Researcher: The site on this YmaF family protein is a stretch of strands bearing phenylalanines and valines, bordered by loops with charged and polar groups. How does a nanobody cover the greasy middle while satisfying the edges?

The target sequence is: MSMLHTHRFSFLTNRAKNHRHRMSGFTTYKADVPGHRHVFFGSTTLSLDHVHFFTNVTGPPVRVRGGEHFHRMRGRTSFILGHSHAYNGRSQLDRDLPTIR

The starting nanobody is: QVQLVESGGRLVQTGGSLRLSCAASGDTSSIEVMGWFRQAPGKEREFVAAIDKSSGIPYYADSVAGRFTISRDNAKNTVALQMNSLKPEDTAIYYCAAFSKRGGGRWEQYWGQGTQVTVSS

A model of the two together, with the target as the first chain:
């Protein structure tokens, strides 16, 4: 039985229209197998009286010493009020959490 | 290619309950995650709930946690959203979404046309 894991993330979007938003949350759970990816989604923080929606899939695992890993998180937010924000962030390292499954 | 059809949206009273359904057709074996997003008038679309198709693990936005329950029926390729303790701020068009894996590490997102939920005060 494979343990399922998730990643916390918290990072700023790139600047657009002279502001940025924070994206944060947890990814979906997946087994730690070669090439796995996670889905992530949510709403950004409020900035200049609006938020953006985001939904995407991470890159593959990037291993660090000790066997832990993170995932790159790249894309663009929803387009609203005449703009969107690019983002190029990373998840935090994996958490080995006991799950229902 | 995946098609999604939502149903079940209607007018309900504050404190009431409602169950939305989303049926997937087409290349359904590729679907990894299905979920619900909503858009209220004058606001951006926001995440509501999602469920991993294979594991059944659900995910909820803080604003609906404890009130909404997402569930799946893999044999019928459907997901449902049970909405309890409804509030006027839950008024929105609810969209079903699916996230599918493709060959070569590619992923696709699919969206339904939406179903209107209106919660009267």
């Amino acid at each position: 039985m494979s343990m399922l894991h998730t990643h916390r993330f918290s990072f700023l979007t790139n600047r657009a229209k002279n502001h940025r938003h924070r994206m944060s949350g947890f990814t979906t759970y997946k087994a730690d197998v070669p090439g796995h990816r996670h889905v992530f989604f949510g709403s950004t923080t409020l900035s200049l009286d609006h938020v953006h929606f985001f939904t995407n899939v991470t890159g593959p695992p990037v291993r660090v010493r000790g066997g832990e890993h993170f995932h790159r998180m790249r894309g663009r937010t929803s387009f609203i009020l005449g703009h969107s924000h690019a983002y190029n962030g990373r998840s935090q390292l994996d958490r080995d959490l006991p799950t229902i499954r | 290619q995946v098609q999604l059809v939502e149903s079940g949206g209607r007018l309900v009273q504050t404190g009431g309950s409602l169950r939305l359904s989303c049926a997937a057709s087409g290349d359904t074996s590729s679907i990894e995650v299905m979920g619900w997003f909503r858009q209220a008038p004058g606001k951006e679309r926001e995440f509501v709930a999602a469920i991993d198709k294979s594991s059944g693990i659900p995910y909820y936005a803080d604003s609906v946690a404890g009130r909404f329950t997402i569930s799946r029926d893999n044999a019928k390729n459907t997901v449902a959203l049970q909405m309890n303790s409804l509030k006027p701020e839950d008024t929105a068009i609810y969209y079903c979404a699916a996230f599918s894996k493709r060959g070569g590490g590619r992923w696709e997102q699919y969206w339904g046309q939406g179903t209107q939920v209106t919660v009267s005060s």

Modeller: It starts with framework residues Phe37 and Trp111 against target Phe53, its CDR2 loop beside target Tyr29 and Phe41, and CDR3 over target Val39, Thr55 and Val57. Numbering is sequential along each chain and follows no antibody scheme. All structures and binding effects here are computed, so they are plausible estimates and not measurements.

Researcher: With the starting design as the baseline, how is binding affected by Y59A?

Modeller: Negatively, and by a large margin in the prediction. Tyr59 in CDR2 lies against target Thr28, Tyr29 and Phe41 and hydrogen bonds to the Tyr29 backbone. Alanine has neither the ring nor the hydroxyl, which probably explains why the variant cannot be placed reliably on the target.

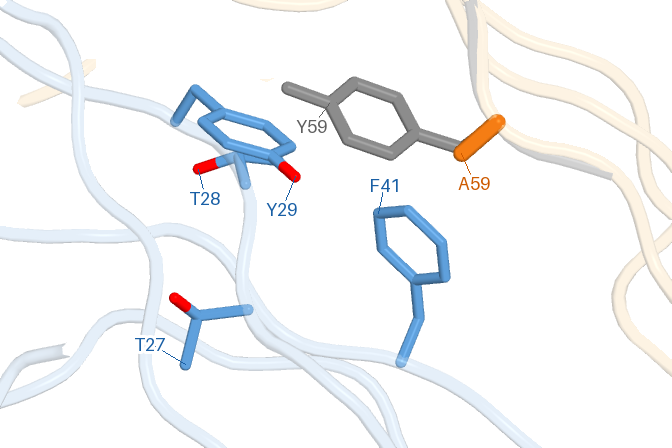
Y59A laid onto the earlier pose, with the old side chain gray, the new one orange, and target Thr27, Thr28, Tyr29 and Phe41 blue. Each close-up shows one of several predicted models, with close polar atoms joined by dashes; the description keeps to bonds found in a majority of the models.

Researcher: Sort I57M into one of three bins: stronger binder, weaker binder, or no change.

Modeller: Weaker binder, as modelled. Ile57 in CDR2 rests on target Tyr29, and with methionine the binding mode becomes uncertain. Both are hydrophobic, so the stiffer, branched isoleucine may simply fit that ring better.

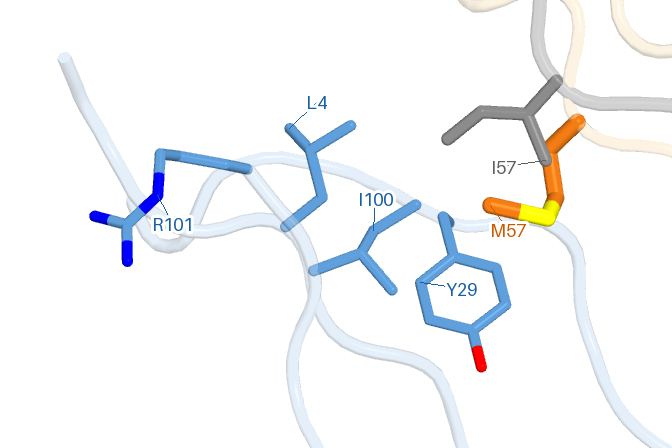
I57M with target Leu4, Tyr29, Ile100 and Arg101.

Researcher: Predict the direction in which G56T shifts affinity.

Modeller: Downward; affinity is expected to drop. Gly56 in CDR2 has no lasting contact with the target, and the variant has no dependable pose, so contacts don't explain it. The loop may need a backbone shape that glycine adopts more easily.

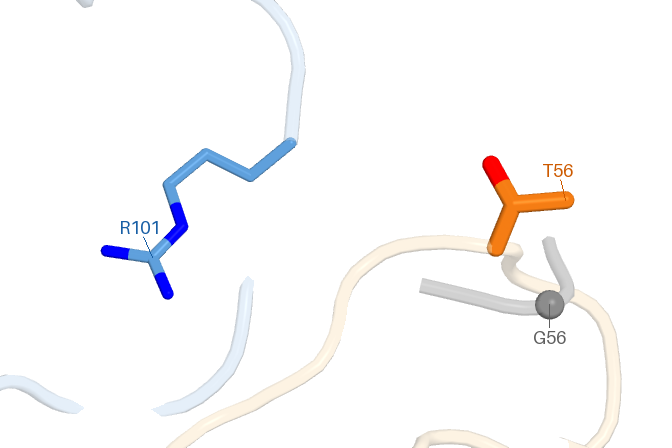
G56T with target Arg101.

Researcher: Does D52Y/F99L strengthen binding?

Modeller: No, predicted binding gets much weaker, and no convincing complex forms. In the baseline, Asp52 in CDR2 makes a salt bridge with target Lys30, while Phe99 in CDR3 covers target Val39 and Thr55. The variant removes the charge and shrinks the hydrophobic cover together, so either could be responsible.

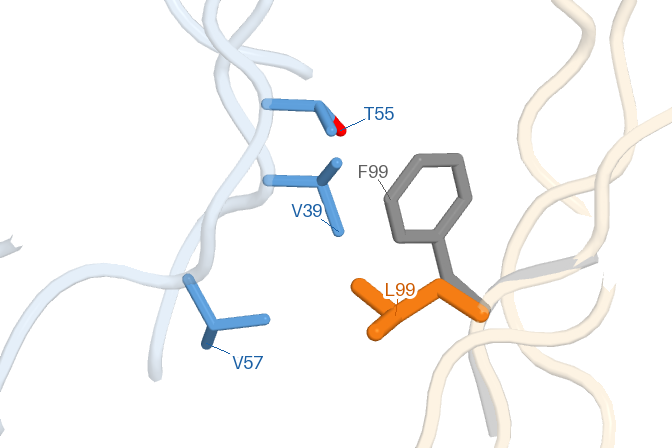
F99L laid onto the earlier pose, with target Val39, Thr55 and Val57.

Researcher: True or false: K101A would outperform the baseline.

Modeller: True, it is predicted to bind better. Lys101 in CDR3 has no regular partner, whereas alanine sits against target Val57, suggesting that a small nonpolar group suits this spot. Binder Trp107 also gains contact with target Asn56, although binder Phe99 leaves target Val39 and binder Gln109 loses its hydrogen bond to the target Thr55 backbone. K101A joins the baseline.

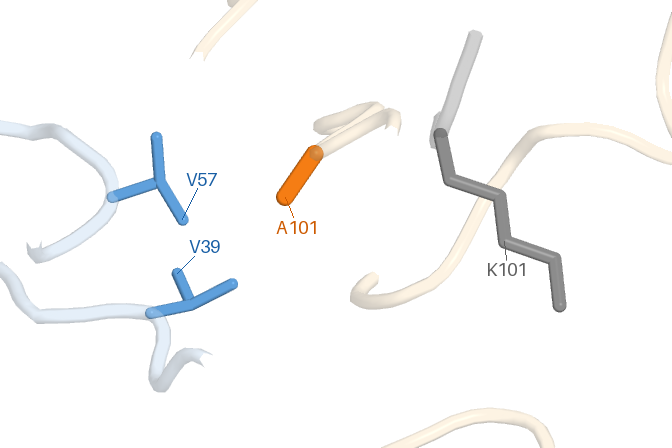
K101A with target Val39 and Val57.

Researcher: What does R102L do to binding?

Modeller: It weakens it greatly in the prediction. Neither arginine nor leucine at this CDR3 position keeps hold of the target. Farther off, binder Phe37 loses target Phe53 and binder Phe47 loses target Gly42. The effect seems indirect, and the contacts don't show how it arises.

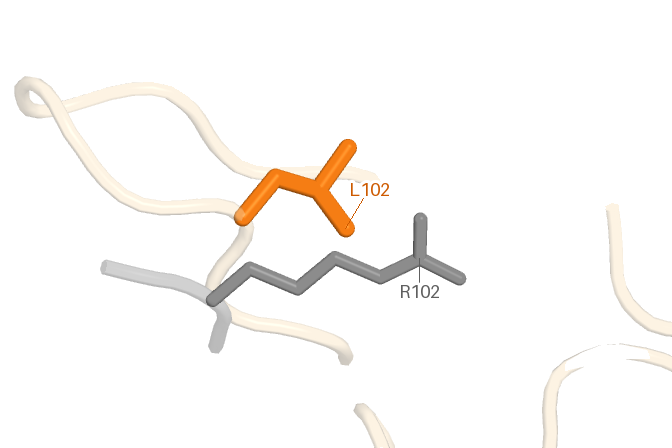
R102L, with no target residue near enough to be drawn.

Researcher: Is E32V/G104Q a stronger binder, a weaker one, or unchanged?

Modeller: A far weaker one, as computed, with no trustworthy pose. Glu32 in CDR1 forms a salt bridge with target Lys30, which valine cannot do. Gly104 in CDR3 only grazes target Arg37, and glutamine adds bulk there. The two effects cannot be separated in this variant.

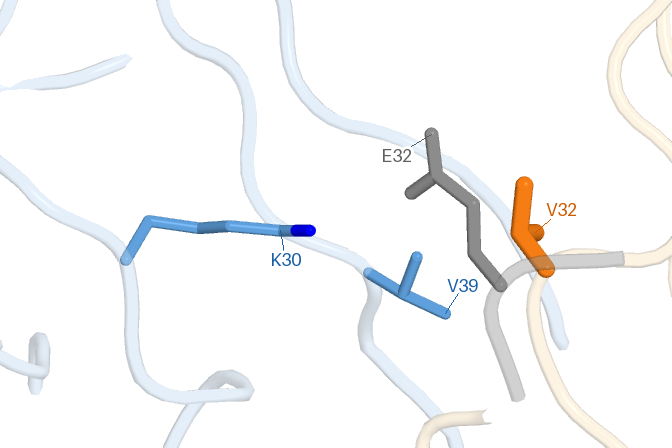
E32V with target Lys30 and Val39.

Researcher: Which way does D52F move affinity?

Modeller: Steeply downward, the prediction says, and the complex is no longer well defined. In this baseline, binder Asp52 only brushes target Tyr29 and Lys30. Both variants with an aromatic ring here fare badly, so the space may be tight, or a negative charge near the lysine may matter even without a steady bridge.

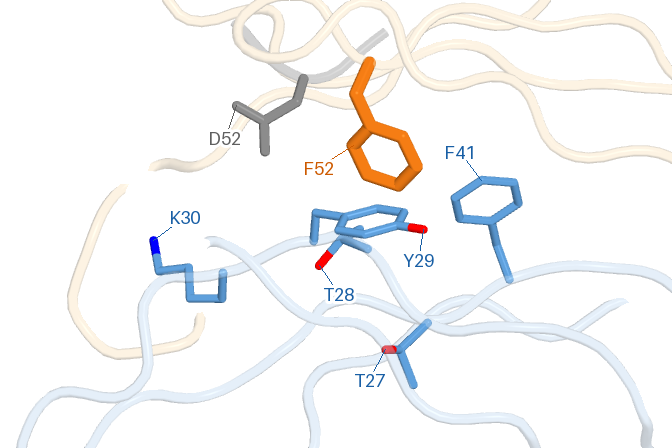
D52F with target Thr27, Thr28, Tyr29, Lys30 and Phe41.

Researcher: Does G104V make the nanobody bind more strongly?

Modeller: No, modelled binding gets much weaker, and the nanobody's placement is unclear. Glycine's faint contact with target Arg37 seems too little to account for that. CDR3 may need glycine's flexibility or small size here, which would also fit the variant containing G104Q.

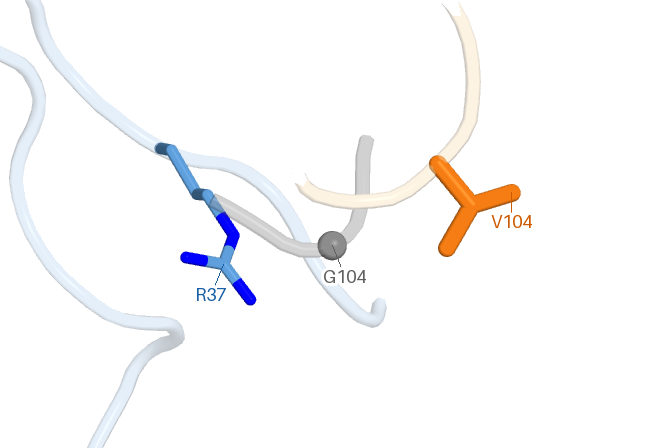
G104V laid onto the earlier pose, with target Arg37.

Researcher: True or false: S55R would beat the baseline.

Modeller: True, and by a wide predicted margin. Ser55 in CDR2 scarcely reaches target Leu4. Arginine lies against that leucine and hydrogen bonds to the backbone of target Arg101. Its length probably lets it do both, with a hydrocarbon stem for packing and a tip that donates hydrogen bonds. The baseline is now S55R/K101A.

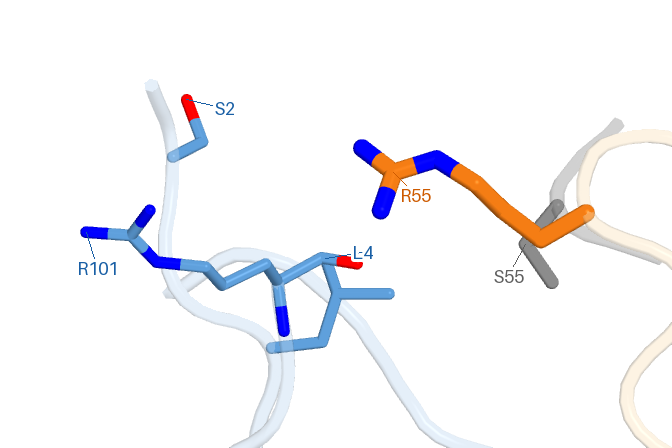
S55R with target Ser2, Leu4 and Arg101.

Researcher: How is binding affected by Q109I?

Modeller: Very negatively, as computed. In this baseline, Gln109 in CDR3 hydrogen bonds to target Thr55, while isoleucine finds no stable partner. Binder Phe37 also loses target Phe53, and framework Glu44 loses target His50 and Val51. New contacts elsewhere, including binder Phe99 with target Val39, don't compensate. The polar link may help keep the nanobody aligned.

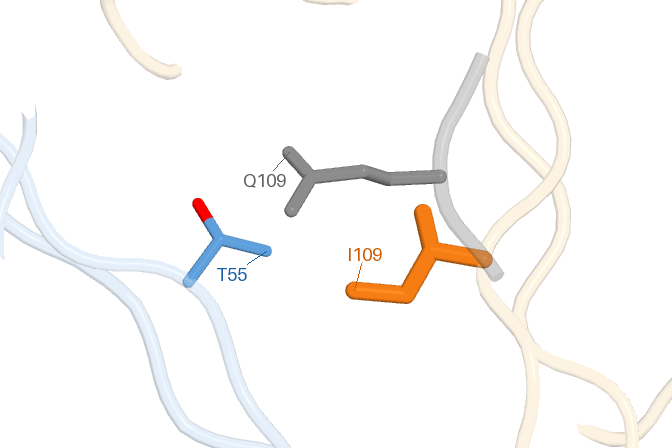
Q109I with target Thr55.

Researcher: Where does E32D/Y59S belong: stronger, weaker, or no change?

Modeller: Much weaker, by prediction. Binder Asp32 keeps the salt bridge with target Lys30 and adds contact with Val39. Binder Ser59 still touches target Phe41 but gives up Thr28 and Tyr29, including the backbone hydrogen bond. The pose shifts, and framework contacts with target His50, Val51 and Thr55 are lost. Given Y59A, the missing tyrosine is the likelier cause, though this pair doesn't isolate it.

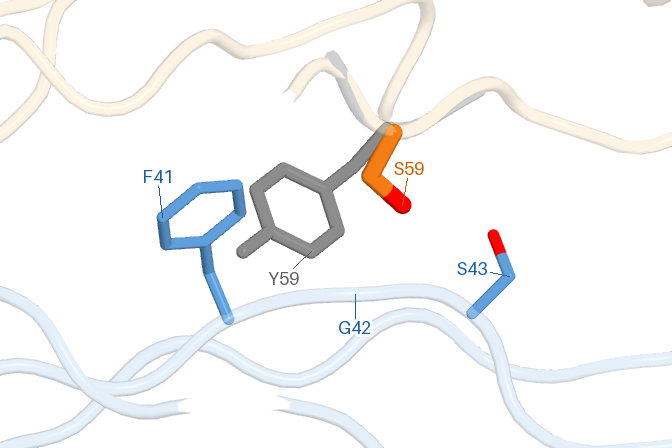
Y59S, with the old binder laid onto the new pose, and target Phe41, Gly42 and Ser43.

Researcher: In which direction should A50M shift affinity?

Modeller: Neither; predicted affinity is about the same. Alanine and methionine at this CDR2 position both meet target Phe41. Contact with target Val39 passes from binder Val33 to Glu32, and binder Glu44 loses target Val51. There seems to be room for the longer side chain but no net benefit, so the baseline keeps Ala50.

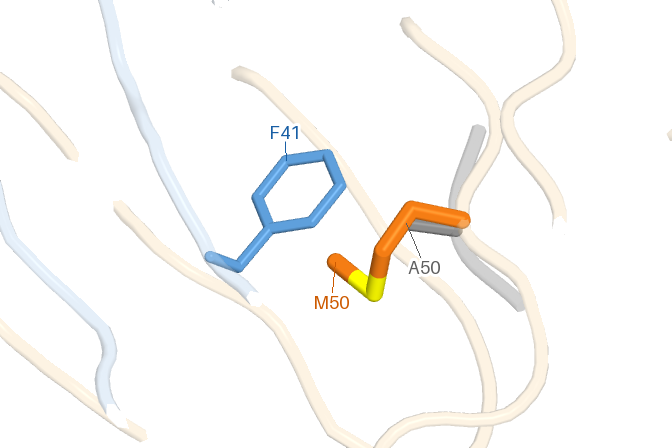
A50M with target Phe41.

Researcher: Does Y59I strengthen binding?

Modeller: No, it is expected to weaken it greatly. Isoleucine contacts target Phe41 and Gly42 but loses Thr28 and Tyr29, and its side chain cannot hydrogen bond. The nanobody shifts, with its Phe37 leaving target Thr55 and its Glu44 leaving target His50 and Val51. Hydrophobicity alone appears insufficient here.

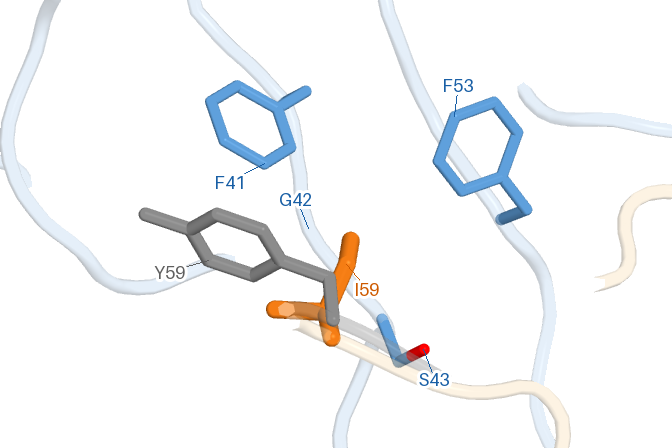
Y59I, with the old binder laid onto the new pose, and target Phe41, Gly42, Ser43 and Phe53.

Researcher: True or false: Y59R would outperform the baseline.

Modeller: False, it is predicted to fall far short. Arginine touches target Phe26 and Phe41 and hydrogen bonds to the backbone of Phe26 instead of Tyr29. The same framework contacts disappear as with isoleucine. Reach and a hydrogen bond donor apparently cannot replace tyrosine's flat ring and rigidly placed hydroxyl.

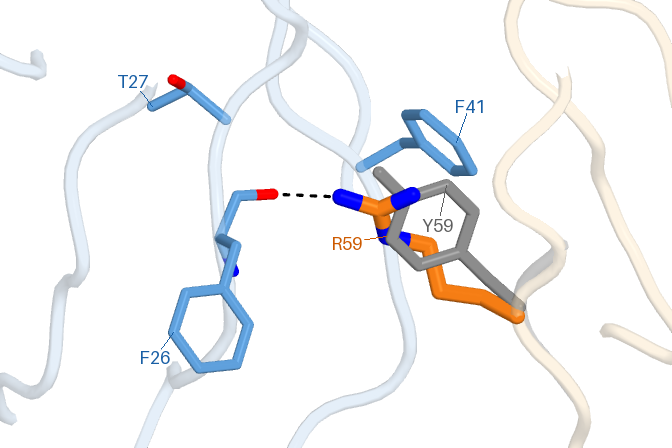
Y59R, with the old binder laid onto the new pose, and target Phe26, Thr27 and Phe41.

Researcher: How does binding respond to Y59S/F99L?

Modeller: It falls sharply in the prediction, leaving no reliable arrangement. The binder loses the Tyr59 ring beside target Thr28, Tyr29 and Phe41, and the Phe99 ring on target Thr55. Every Tyr59 replacement has fared badly, so that mutation could suffice. The effect of F99L alone is unknown.

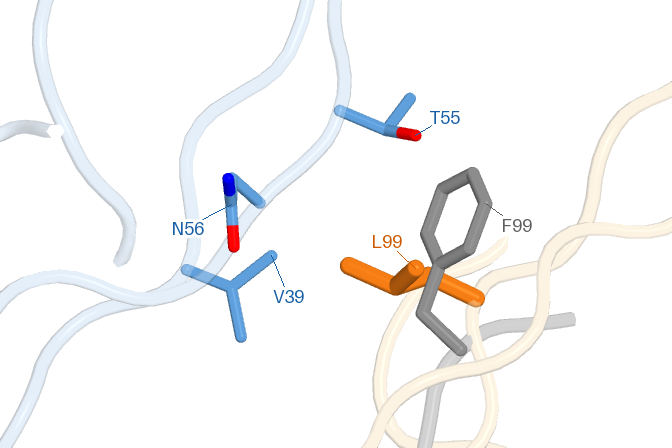
F99L with target Val39, Thr55 and Asn56.

Researcher: Sort P58T/G105L: stronger binder, weaker binder, or no change.

Modeller: Stronger binder, as modelled, and both mutations enter the baseline. Position 58 in CDR2 has no persistent target contact before or after, and Leu105 in CDR3 loses glycine's light touch on target Arg37 and Val57. Elsewhere, binder Val33 gains target Phe41, and binder Tyr59 moves its packing and backbone hydrogen bond from target Tyr29 to Thr27. The loops may settle differently, but neither mutation can be credited alone.

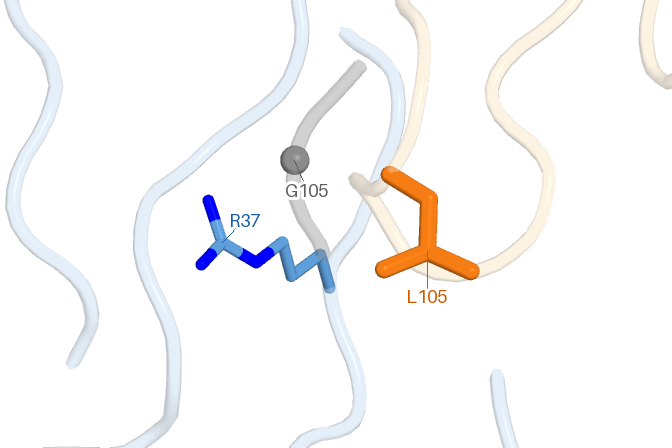
G105L with target Arg37.

Researcher: Which design is best overall?

Modeller: S55R/P58T/K101A/G105L, which is predicted to bind far better than the start and has a confidently modelled interface.

Its sequence is: QVQLVESGGRLVQTGGSLRLSCAASGDTSSIEVMGWFRQAPGKEREFVAAIDKSRGITYYADSVAGRFTISRDNAKNTVALQMNSLKPEDTAIYYCAAFSARGGLRWEQYWGQGTQVTVSS

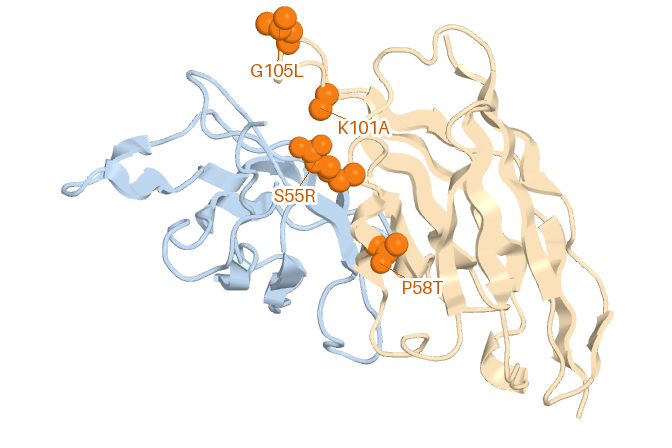
The whole final complex, with the target pale blue, the binder pale orange, and the S55R/P58T/K101A/G105L side chains as orange spheres.

Researcher: So what does this target want from a binder?

Modeller: The predictions favor hydrophobic cover over the strands. Binder Val33, Phe47, Ala50 and Phe99 gather around target Phe41, binder Phe37 and Trp111 meet target Phe53, and binder Trp107 spans target Val39 and Val57, though most of these roles rest on contacts alone. At binder position 101, alanine is preferred to lysine, and position 50 accepts alanine or methionine.

At the edges, they favor side chains that combine packing with hydrogen bonds to target backbone: tyrosine at binder position 59 and arginine at 55. They also favor keeping binder Ile57 against target Tyr29, binder Gln109 bonded to target Thr55, and probably an acid at 32 for target Lys30. Binder Thr58 and Leu105 are supported only as a pair.

The binder changes to avoid are replacing Tyr59, putting an aromatic ring at 52, swapping Arg102 or Gln109 for a greasy residue, and adding bulk at Gly56 or Gly104. Several of these residues make little contact with the target, yet the predicted complex depends on them.